Target, a bacterial killer suppression protein: MDIVFKSRKLEKLFLEEKALVRKWGPEQAEKIKLRLTQLIAAENLETLRTLPQMRAHELSGNRAGEISLDIKHPYRLLVKPDYENPPRKDDGGLDWRKITKIKILGVVDTHG

Starting binder, a nanobody: EVQLVESGGGLVQAGGSLRLSCVASGIDIANNPMAWYRQPPGNERDWVATILREMIGYADSVKGRFTVSRDNAKNTLYLQMNSLEPEDTATYYCWDAKNRIWGQGTLVTVSS

Predicted complex (target, then binder):
């Protein structure tokens, strides 16, 4: 898929392996790198459902419209469709088969 | 009009090496997310490797044997394949993740 980043600062952090290791340590950096390569390799967002360790799912509440991807616990990689009006199914949910552009939002601790 | 043209495939003995090329036109590969895929006979396309700027990732099955590189002046993506095994027999495809364009493919046959 086409990938953009929320900011240039985030892009530099994620694409420079030494910077990523320095911020998150080697194990988390490897997981983040794996997720980025999987996102680029995927034809659309639906492809991620074939990768169960990713546990890709839509968030709710104040993060509605964002998608969570598993990395090293307790952190998640957050992304969203890079659209002003993302493609949706008739039931109002995101149409993952039609989503081919995503924005990387960052790493967060979403675990309670 | 985006086009990707792979070349460099052929017949090679196990343990041998090949270098594949993907010449791009209508895009600038320097900043596009690009990937290599392969399709073994009678099977689905499998992800091989991804490149976005400095970030390069490999499938576990090829890590340490395959190397991705690019020549921005020639707008060409490369896949150096070493220590080839019969299981590497496939049609190899270049993928532009931004525009979702496939190349025509180049056949690699590894004999034992």
């Amino acid at each position: 898929m086409d990938i953009v980043f929320k900011s240039r600062k985030l892009e530099k952090l994620f694409l420079e392996e030494k910077a990523l290791v320095r911020k998150w340590g080697p194990e988390q950096a490897e997981k983040i790198k794996l997720r980025l390569t999987q996102l680029i390799a995927a034809e659309n967002l639906e492809t991620l459902r074939t990768l169960p360790q990713m546990r890709a799912h839509e968030l709710s509440g104040n993060r509605a419209g964002e998608i969570s991807l598993d990395i090293k616990h307790p952190y998640r990689l957050l992304v969203k469709p890079d659209y002003e009006n993302p493609p949706r199914k008739d039931d109002g949910g995101l149409d993952w088969r039609k989503i081919t552009k995503i924005k990387i939002l960052g790493v967060v601790d979403t675990h309670g | 009009e985006v086009q990707l043209v792979e070349s460099g495939g052929g017949l090679v003995q196990a343990g041998g090496s090949l270098r594949l090329s993907c010449v791009a036109s209508g895009i600038d590969i320097a900043n596009n997310p690009m990937a290599w895929y392969r399709q073994p006979p009678g099977n689905e396309r499998d992800w091989v490797a991804t490149i976005l700027r400095e970030m390069i990732g490999y499938a576990d099955s090829v890590k340490g044997r395959f190397t991705v590189s690019r020549d921005n002046a020639k707008n060409t993506l490369y896949l150096q394949m070493n220590s080839l095994e019969p299981e590497d027999t496939a049609t190899y495809y270049c993928w532009d993740a931004k525009n979702r364009i496939w190349g025509q493919g180049t056949l690699v046959t590894v004999s034992s």

The nanobody sits on a target helix that presents Lys33, Leu36, Thr37, Ile40 and Ala41. Its CDR2 loop also reaches target Glu11 and Leu15, while CDR3 meets the target's N-terminus and two loop residues, Glu43 and Thr100.

Numbering is sequential along each chain, with no antibody scheme, and residues belong to the binder unless marked as the target's. Every structure and binding effect here is a prediction, and none has been measured. Each variant is compared with the baseline, the best design up to that point.

## Positions 33 and 57

What happens with Pro33 to Arg and Gly57 to Pro? Pro33 in CDR1 rests on target Ile40, and Gly57 in CDR2 grazes target Lys33 and Thr37.

Computed binding goes down sharply, and no reliable pose emerges. Arginine may suit the nonpolar Ile40 poorly, or proline may strain the backbone at 57. The pair leaves the cause open.

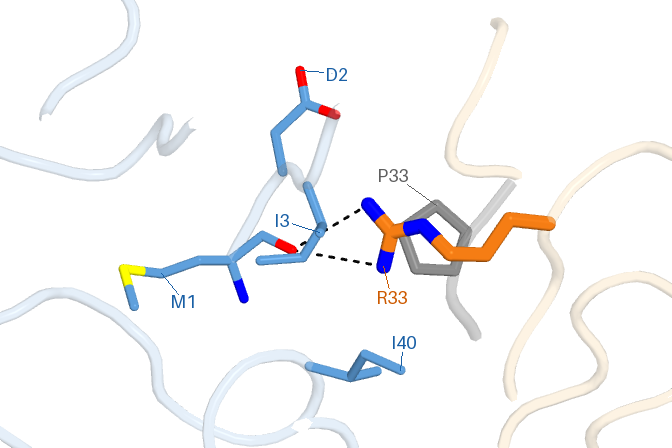
Pro33 to Arg near target Met1, Asp2, Ile3 and Ile40, with the old side chain gray, the new one orange and target residues blue. These views use one predicted model apiece and draw its polar contacts as dashes; the text goes by what most predictions agree on, which may be fewer bonds.

## Position 100

How does Arg100 to Glu fare? This CDR3 arginine hydrogen-bonds to the backbone of target Glu43 and lies against target Thr100.

The variant ranks far worse and cannot be placed with confidence. Glutamate cannot donate that hydrogen bond, and it probably brings a negative charge close to the acidic Glu43.

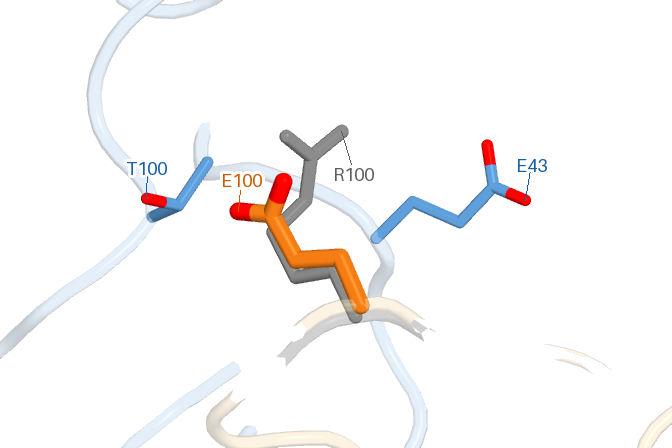
Arg100 to Glu, overlaid on the earlier pose, with target Glu43 and Thr100.

## Position 98

What does Lys98 to Arg do? The lysine, in CDR3, lies against target Asp2.

The modelled interaction gets stronger, and Arg98 enters the baseline. It keeps the contact and adds a salt bridge to Asp2, while Leu52 picks up target Ile3. Arginine's broad, charged tip probably reaches the carboxylate more easily in this pose.

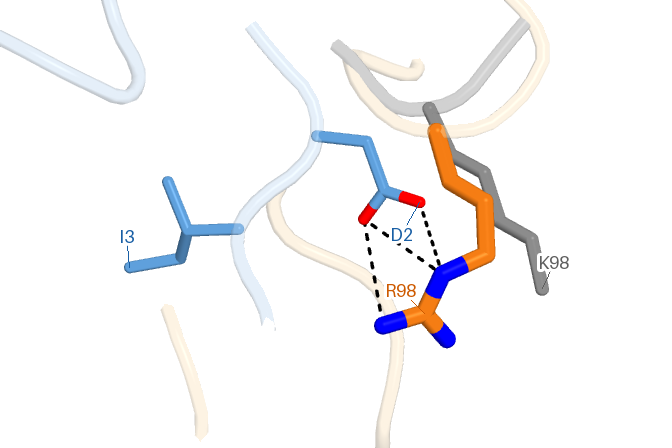
Lys98 to Arg beside target Asp2 and Ile3.

## Position 57

What follows from Gly57 to Phe? The glycine only brushes target Thr37.

This variant underperforms badly in silico, with no dependable pose. Glycine may be useful because it leaves room for the target helix, or because it permits a backbone shape that other residues resist.

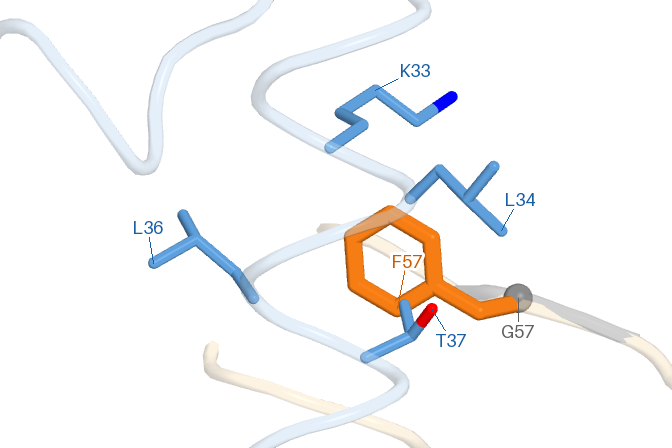
Gly57 to Phe, overlaid on the earlier pose, near target Lys33, Leu34, Leu36 and Thr37.

## Positions 33 and 98

How do Pro33 to Glu and Arg98 to Val work together? Pro33 covers target Ile40, and Arg98 pairs with target Asp2.

They are far inferior by the score, and the pose is uncertain. Glutamate puts a charge at a nonpolar contact, and valine cannot form a salt bridge. Either could account for the drop.

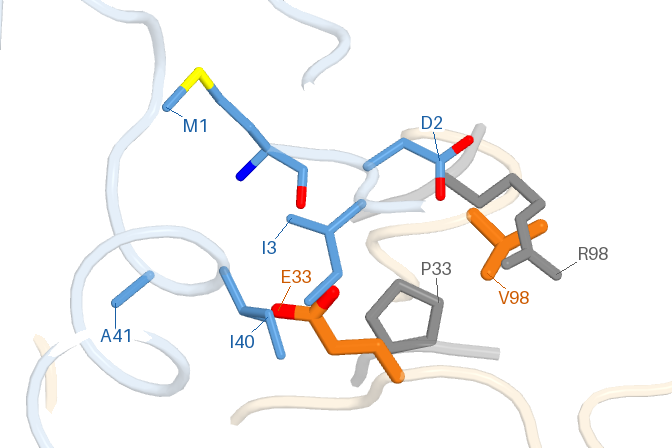
Pro33 to Glu and Arg98 to Val, overlaid on the earlier pose, near target Asp2, Ile40 and Ala41.

## Position 56

What is the effect of Ile56 to Leu? In the baseline, this CDR2 residue has only glancing contact with target Lys33 and Thr37.

Computed binding is essentially unchanged, so Ile56 stays. Leucine just skims target Lys33. Exchanging similar side chains at the rim of the interface seems to matter little.

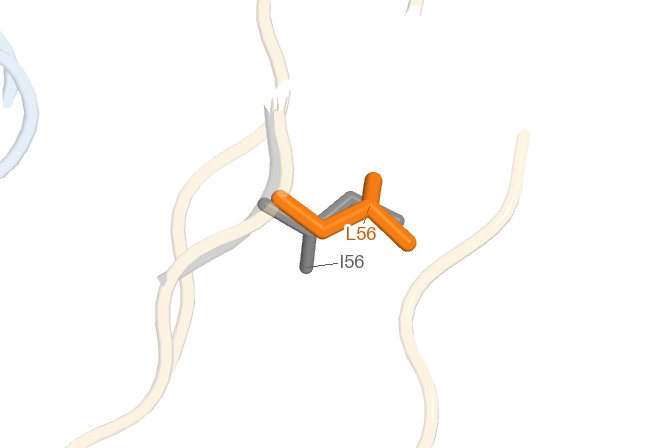
Ile56 to Leu, with no target residue near enough to be drawn.

## Positions 97 and 100

What comes of Ala97 to Gly with Arg100 to Tyr? Ala97 in CDR3 touches target Met1 and forms a backbone-to-backbone hydrogen bond with target Asp2. Arg100 contacts target Glu43 and Thr100.

The modelled interaction gets much weaker, leaving no trustworthy pose. Glycine removes a methyl group and may loosen the loop, while tyrosine lacks arginine's charge and flexible reach. Their effects cannot be separated here.

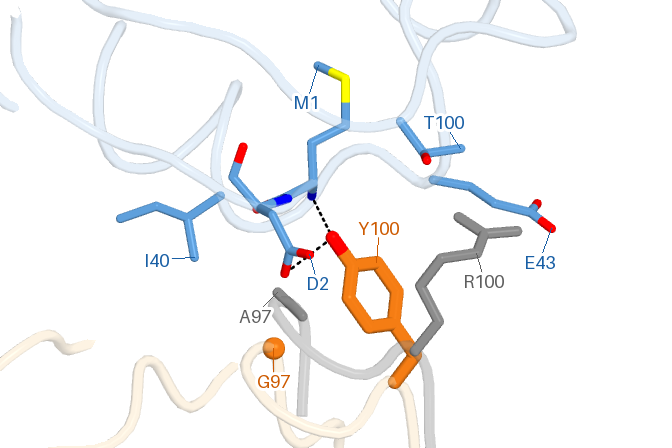
Ala97 to Gly and Arg100 to Tyr, with target Met1, Asp2, Glu43 and Thr100.

## Position 95

Where does Trp95 to Ile lead? The tryptophan, in CDR3, presses against target Ala41.

The variant ranks worse. Ile95 makes no lasting target contact, and three contacts elsewhere disappear: Leu52 with target Ile3, Arg53 with target Glu11, and Ala97 with target Met1. Trp47 gains target Gln38 and Lys63 forms a salt bridge with target Glu30, but these do not compensate. The large ring probably fills space that isoleucine cannot.

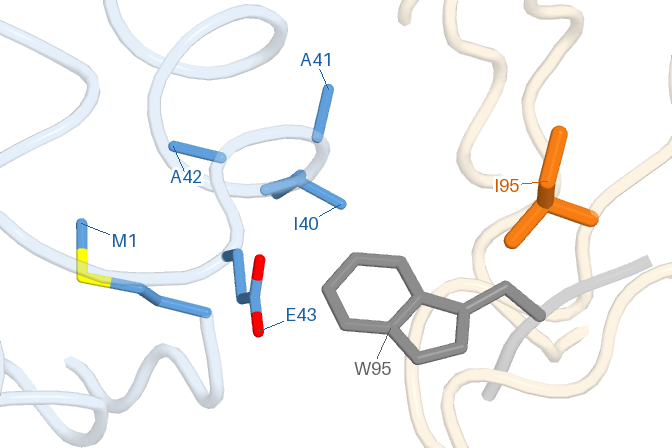
Trp95 to Ile near target Ile40, Ala41, Ala42 and Glu43.

## Positions 33 and 53

What about Pro33 to Leu with Arg53 to Lys? Pro33 meets target Ile40. Arg53 in CDR2 forms a salt bridge with target Glu11 and leans on target Leu15.

Computed binding goes down steeply, and the binder has no convincing placement. Nonpolar character is kept at 33 and positive charge at 53, so shape may matter at one or both. All three replacements for Pro33 have fared poorly, though each came with another substitution.

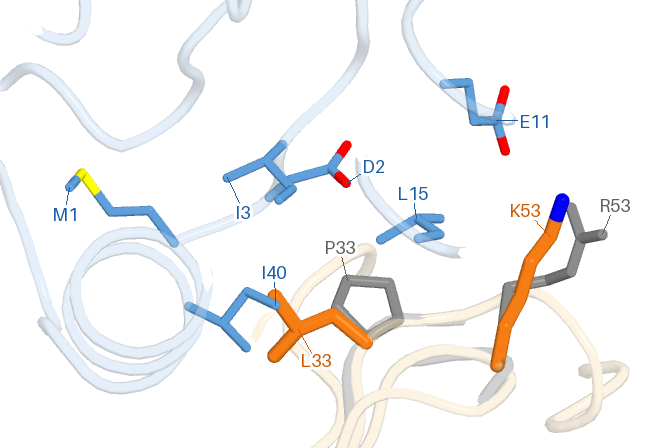
Pro33 to Leu and Arg53 to Lys, overlaid on the earlier pose, with target Glu11, Leu15 and Ile40.

## Positions 95 and 100

What results from Trp95 to Val and Arg100 to Tyr? Trp95 sits on target Ala41, and Arg100 bonds to the backbone of target Glu43 beside target Thr100.

The pair underperforms by a wide margin in silico. Val95 has no stable target contact, and Tyr100 lies on Glu43 without the hydrogen bond. The contacts with target Met1, Ile3 and Glu11 vanish, as they did with Ile95, although Arg45 gains a salt bridge to target Glu43 and Trp47 reaches target Gln38. The drop is larger than with Ile95, which could reflect the smaller valine, the loss of Arg100, or both.

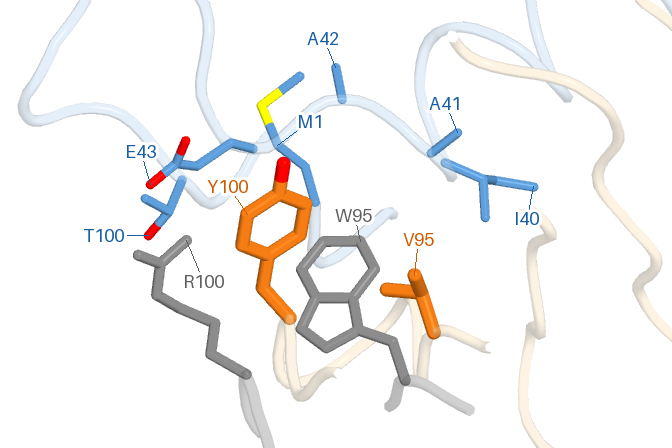
Trp95 to Val and Arg100 to Tyr, with target Ala41, Glu43 and Thr100.

## Position 98 again

How does the design respond to Arg98 to Ser? The arginine lies against target Asp2 and forms a salt bridge with it.

The variant is far inferior by the score and yields no reliable pose. Since both lysine and arginine support a pose, this arrangement probably needs a long, positive side chain near Asp2.

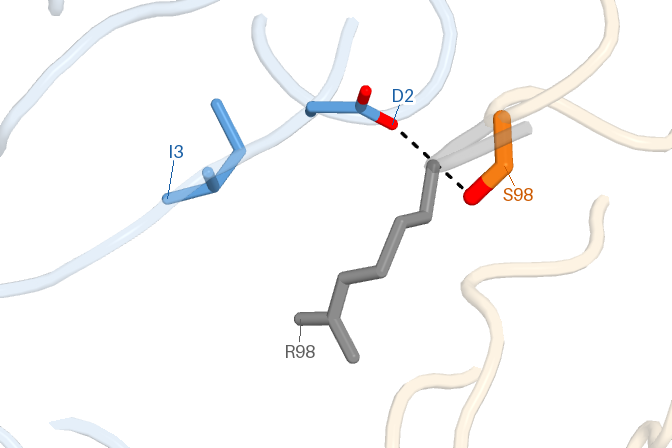
Arg98 to Ser near target Asp2 and Ile3.

## Positions 97 and 98

What happens with Ala97 to Val and Arg98 to Tyr? These neighbors hold the target's N-terminus, Ala97 through Met1 and the Asp2 backbone, and Arg98 through the Asp2 side chain.

The variant ranks far worse, with its placement unresolved. Losing the positive charge could be enough, as the serine result suggests. Branched valine might also crowd the backbone hydrogen bond.

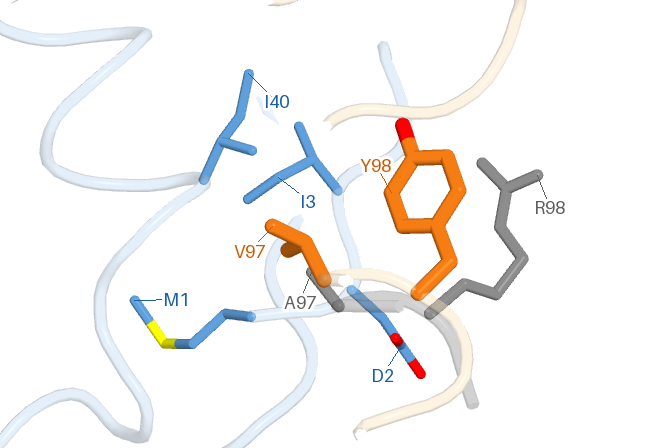
Ala97 to Val and Arg98 to Tyr near target Met1, Asp2, Ile3 and Ile40.

## Positions 52 and 55

What do Leu52 to Pro and Met55 to Val do? In CDR2, Leu52 touches target Ile3, Leu15 and Ile40, while Met55 spans target Leu15, Lys33, Leu36 and Thr37.

The modelled interaction gets far weaker, and no credible pose is found. Both substitutions shorten side chains that cover a largely nonpolar patch, and proline may also distort the loop. Neither is tested alone.

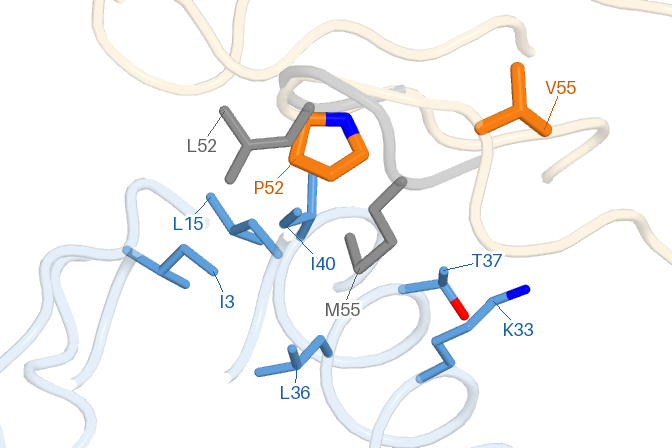
Leu52 to Pro and Met55 to Val, overlaid on the earlier pose, with target Leu15, Lys33, Leu36, Thr37 and Ile40.

## Positions 54 and 97

How do Glu54 to Asp and Ala97 to Gly fare? Glu54 in CDR2 sits near the like-charged target Glu16, and Ala97 contacts target Met1 and Asp2.

Computed binding goes down heavily, without a dependable pose. Aspartate keeps the negative charge, so any repulsion may persist. Gly97 now appears in two poor variants, which makes it suspect without proving it responsible.

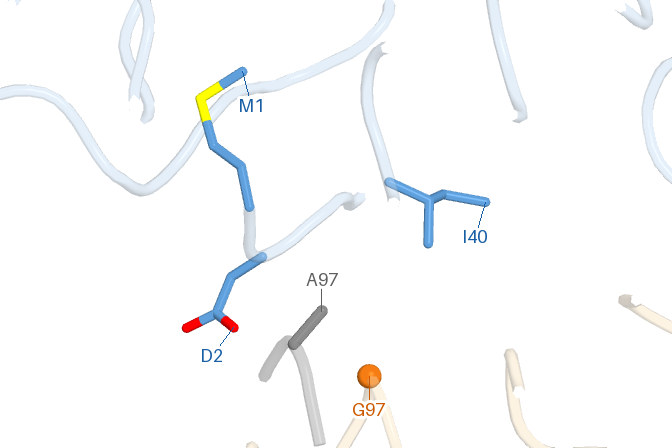
Ala97 to Gly near target Met1, Asp2 and Ile40.

## Positions 52 and 54

What follows from Leu52 to Tyr and Glu54 to Phe? Leu52 lies among target Ile3, Leu15 and Ile40, and Glu54 is close to the acidic target Glu16.

The variant outperforms the baseline in silico, and both substitutions are carried forward. Tyr52 rests on target Ile40, while Phe54 lies against target Leu15, Glu17 and Lys33. The pose shifts: framework Trp47 leaves target Ala41 for target Leu34, Gln38 and Leu51. Thr50 loses target Ile40, and Arg53 loses its salt bridge to target Glu11.

Exchanging a repelled charge for a ring that covers leucine and the carbon portions of charged side chains plausibly helps. However, Tyr52 and the new pose may share the credit.

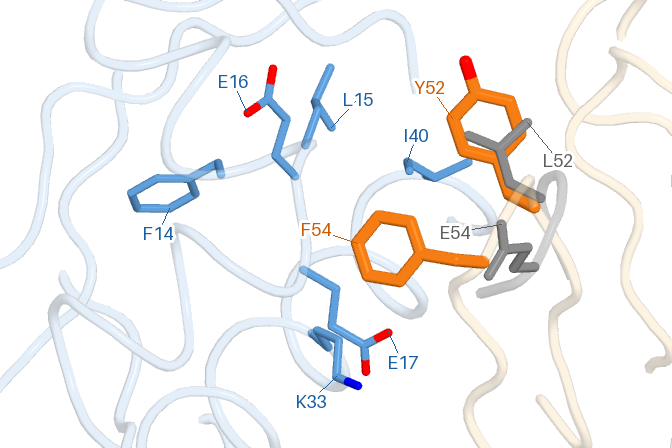
Leu52 to Tyr and Glu54 to Phe, with the old binder overlaid on the new pose, near target Leu15, Glu16, Glu17, Lys33 and Ile40.

## Positions 56 and 57

What is the effect of Ile56 to Phe with Gly57 to Ala? Both residues skim target Thr37, and Gly57 also brushes target Leu34.

The variant ranks much worse and has no confident placement. Even a methyl group at 57 may be too much beside the helix, but the bulky Phe56 is an equally possible cause.

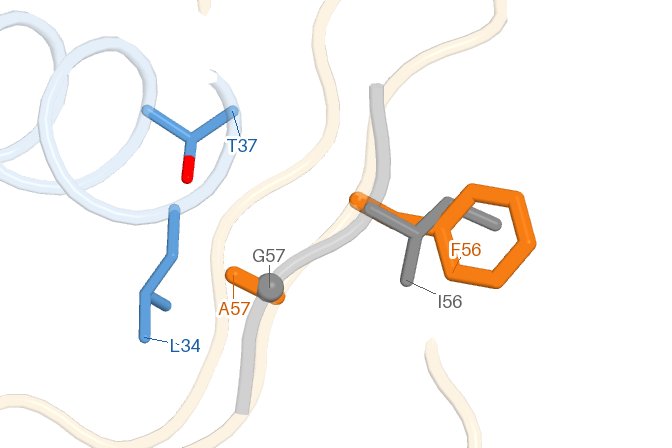
Ile56 to Phe and Gly57 to Ala near target Leu34 and Thr37.

## Positions 54 and 57

What comes of Phe54 to Tyr and Gly57 to Leu? Phe54 contacts target Leu15, Glu17 and Lys33, while Gly57 lightly touches target Leu34 and Thr37.

In silico the variant underperforms severely, and its pose is uncertain. Every replacement for Gly57 has accompanied a large drop, so leucine is the likelier cause. The effect of the added hydroxyl at 54 remains unknown.

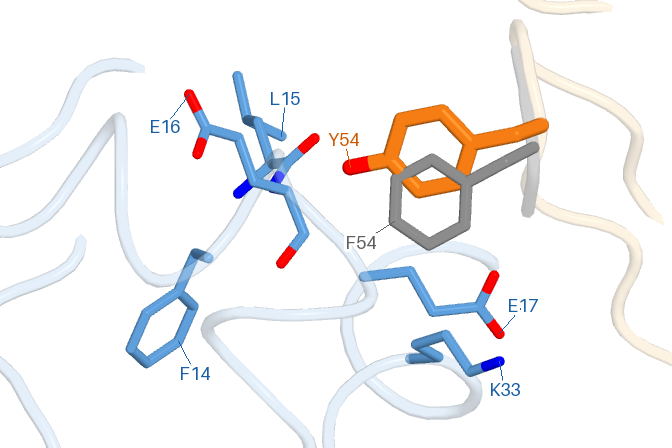
Phe54 to Tyr, overlaid on the earlier pose, near target Leu15, Glu16, Glu17 and Lys33.

## Position 50

Where does Thr50 to Leu lead? This CDR2 threonine hydrogen-bonds to the backbone of target Thr37 and nestles against target Thr37 and Ala41.

The modelled interaction gets much weaker. Leu50 contacts target Thr37 and Ile40, but the hydrogen bond is gone and the pose moves. Trp47 gives up target Leu34, Gln38 and Leu51 for target Thr37 and Ala41, and Arg98 regains target Asp2. Threonine's small size and hydroxyl probably help to seat the binder on the helix.

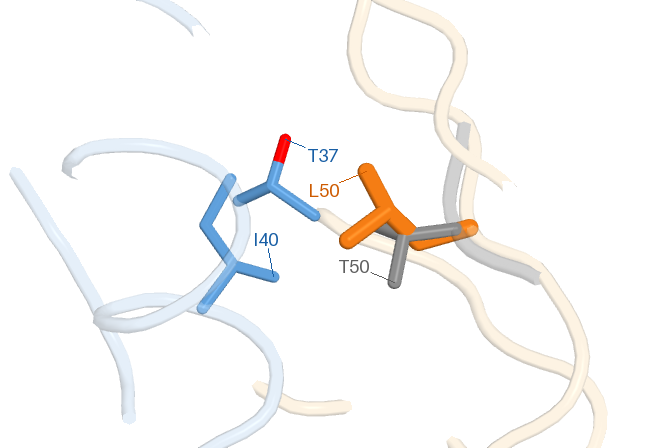
Thr50 to Leu, with the old binder overlaid on the new pose, beside target Thr37 and Ile40.

## Positions 28 and 98

What do Asp28 to Ser and Arg98 to Lys do? Neither Asp28 in CDR1 nor Arg98 has a persistent target contact in the current baseline.

The variant is superior by the score, and both substitutions are kept. Neither new residue touches the target consistently, so the contacts do not explain the gain. Arginine's earlier advantage at 98 may have depended on the salt bridge to target Asp2, which the shifted pose lacks.

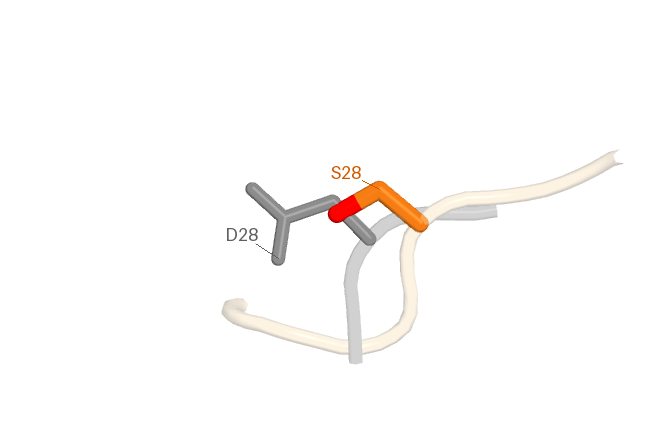
Asp28 to Ser, with no target residue near enough to be drawn.

## The resulting design

This last variant is the best overall: EVQLVESGGGLVQAGGSLRLSCVASGISIANNPMAWYRQPPGNERDWVATIYRFMIGYADSVKGRFTVSRDNAKNTLYLQMNSLEPEDTATYYCWDAKNRIWGQGTLVTVSS

It ranks far better than the start and has a confidently predicted interface. The net substitutions are Asp28 to Ser, Leu52 to Tyr and Glu54 to Phe, with position 98 back at its original lysine.

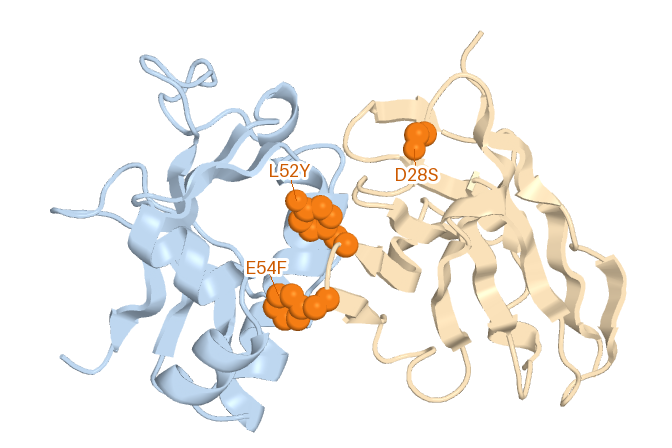
The whole final complex, with the target pale blue, the binder pale orange and side chains that differ from the start as orange spheres.

## What this target wants

The predictions favor a close fit along the target helix from Lys33 to Ala41. Pro33 and Tyr52 cover target Ile40, Met55 lies on target Lys33 and Leu36, and Trp47 meets target Leu34, Gln38 and Leu51. Hydrogen bonds to the target backbone accompany this packing: Thr50 bonds to Thr37, Tyr37 and Trp95 to Ala41, and Arg100 to Glu43. Asp60 adds a hydrogen bond to target Gln53.

Single substitutions give the clearest support for a small hydroxyl-bearing residue at 50, glycine at 57, a large aromatic at 95 and arginine at 100. Position 56 accepts isoleucine or leucine in the earlier pose, and 98 does best with a long, positive side chain. Paired substitutions favor aromatic rings at 52 and 54, the latter against target Leu15 to Glu17, and more tentatively favor keeping Pro33, Arg53, Met55 and Ala97.

The predictions argue against acidic side chains facing target Glu16 or Glu43, added bulk at 50 or 57, and a smaller residue at 95.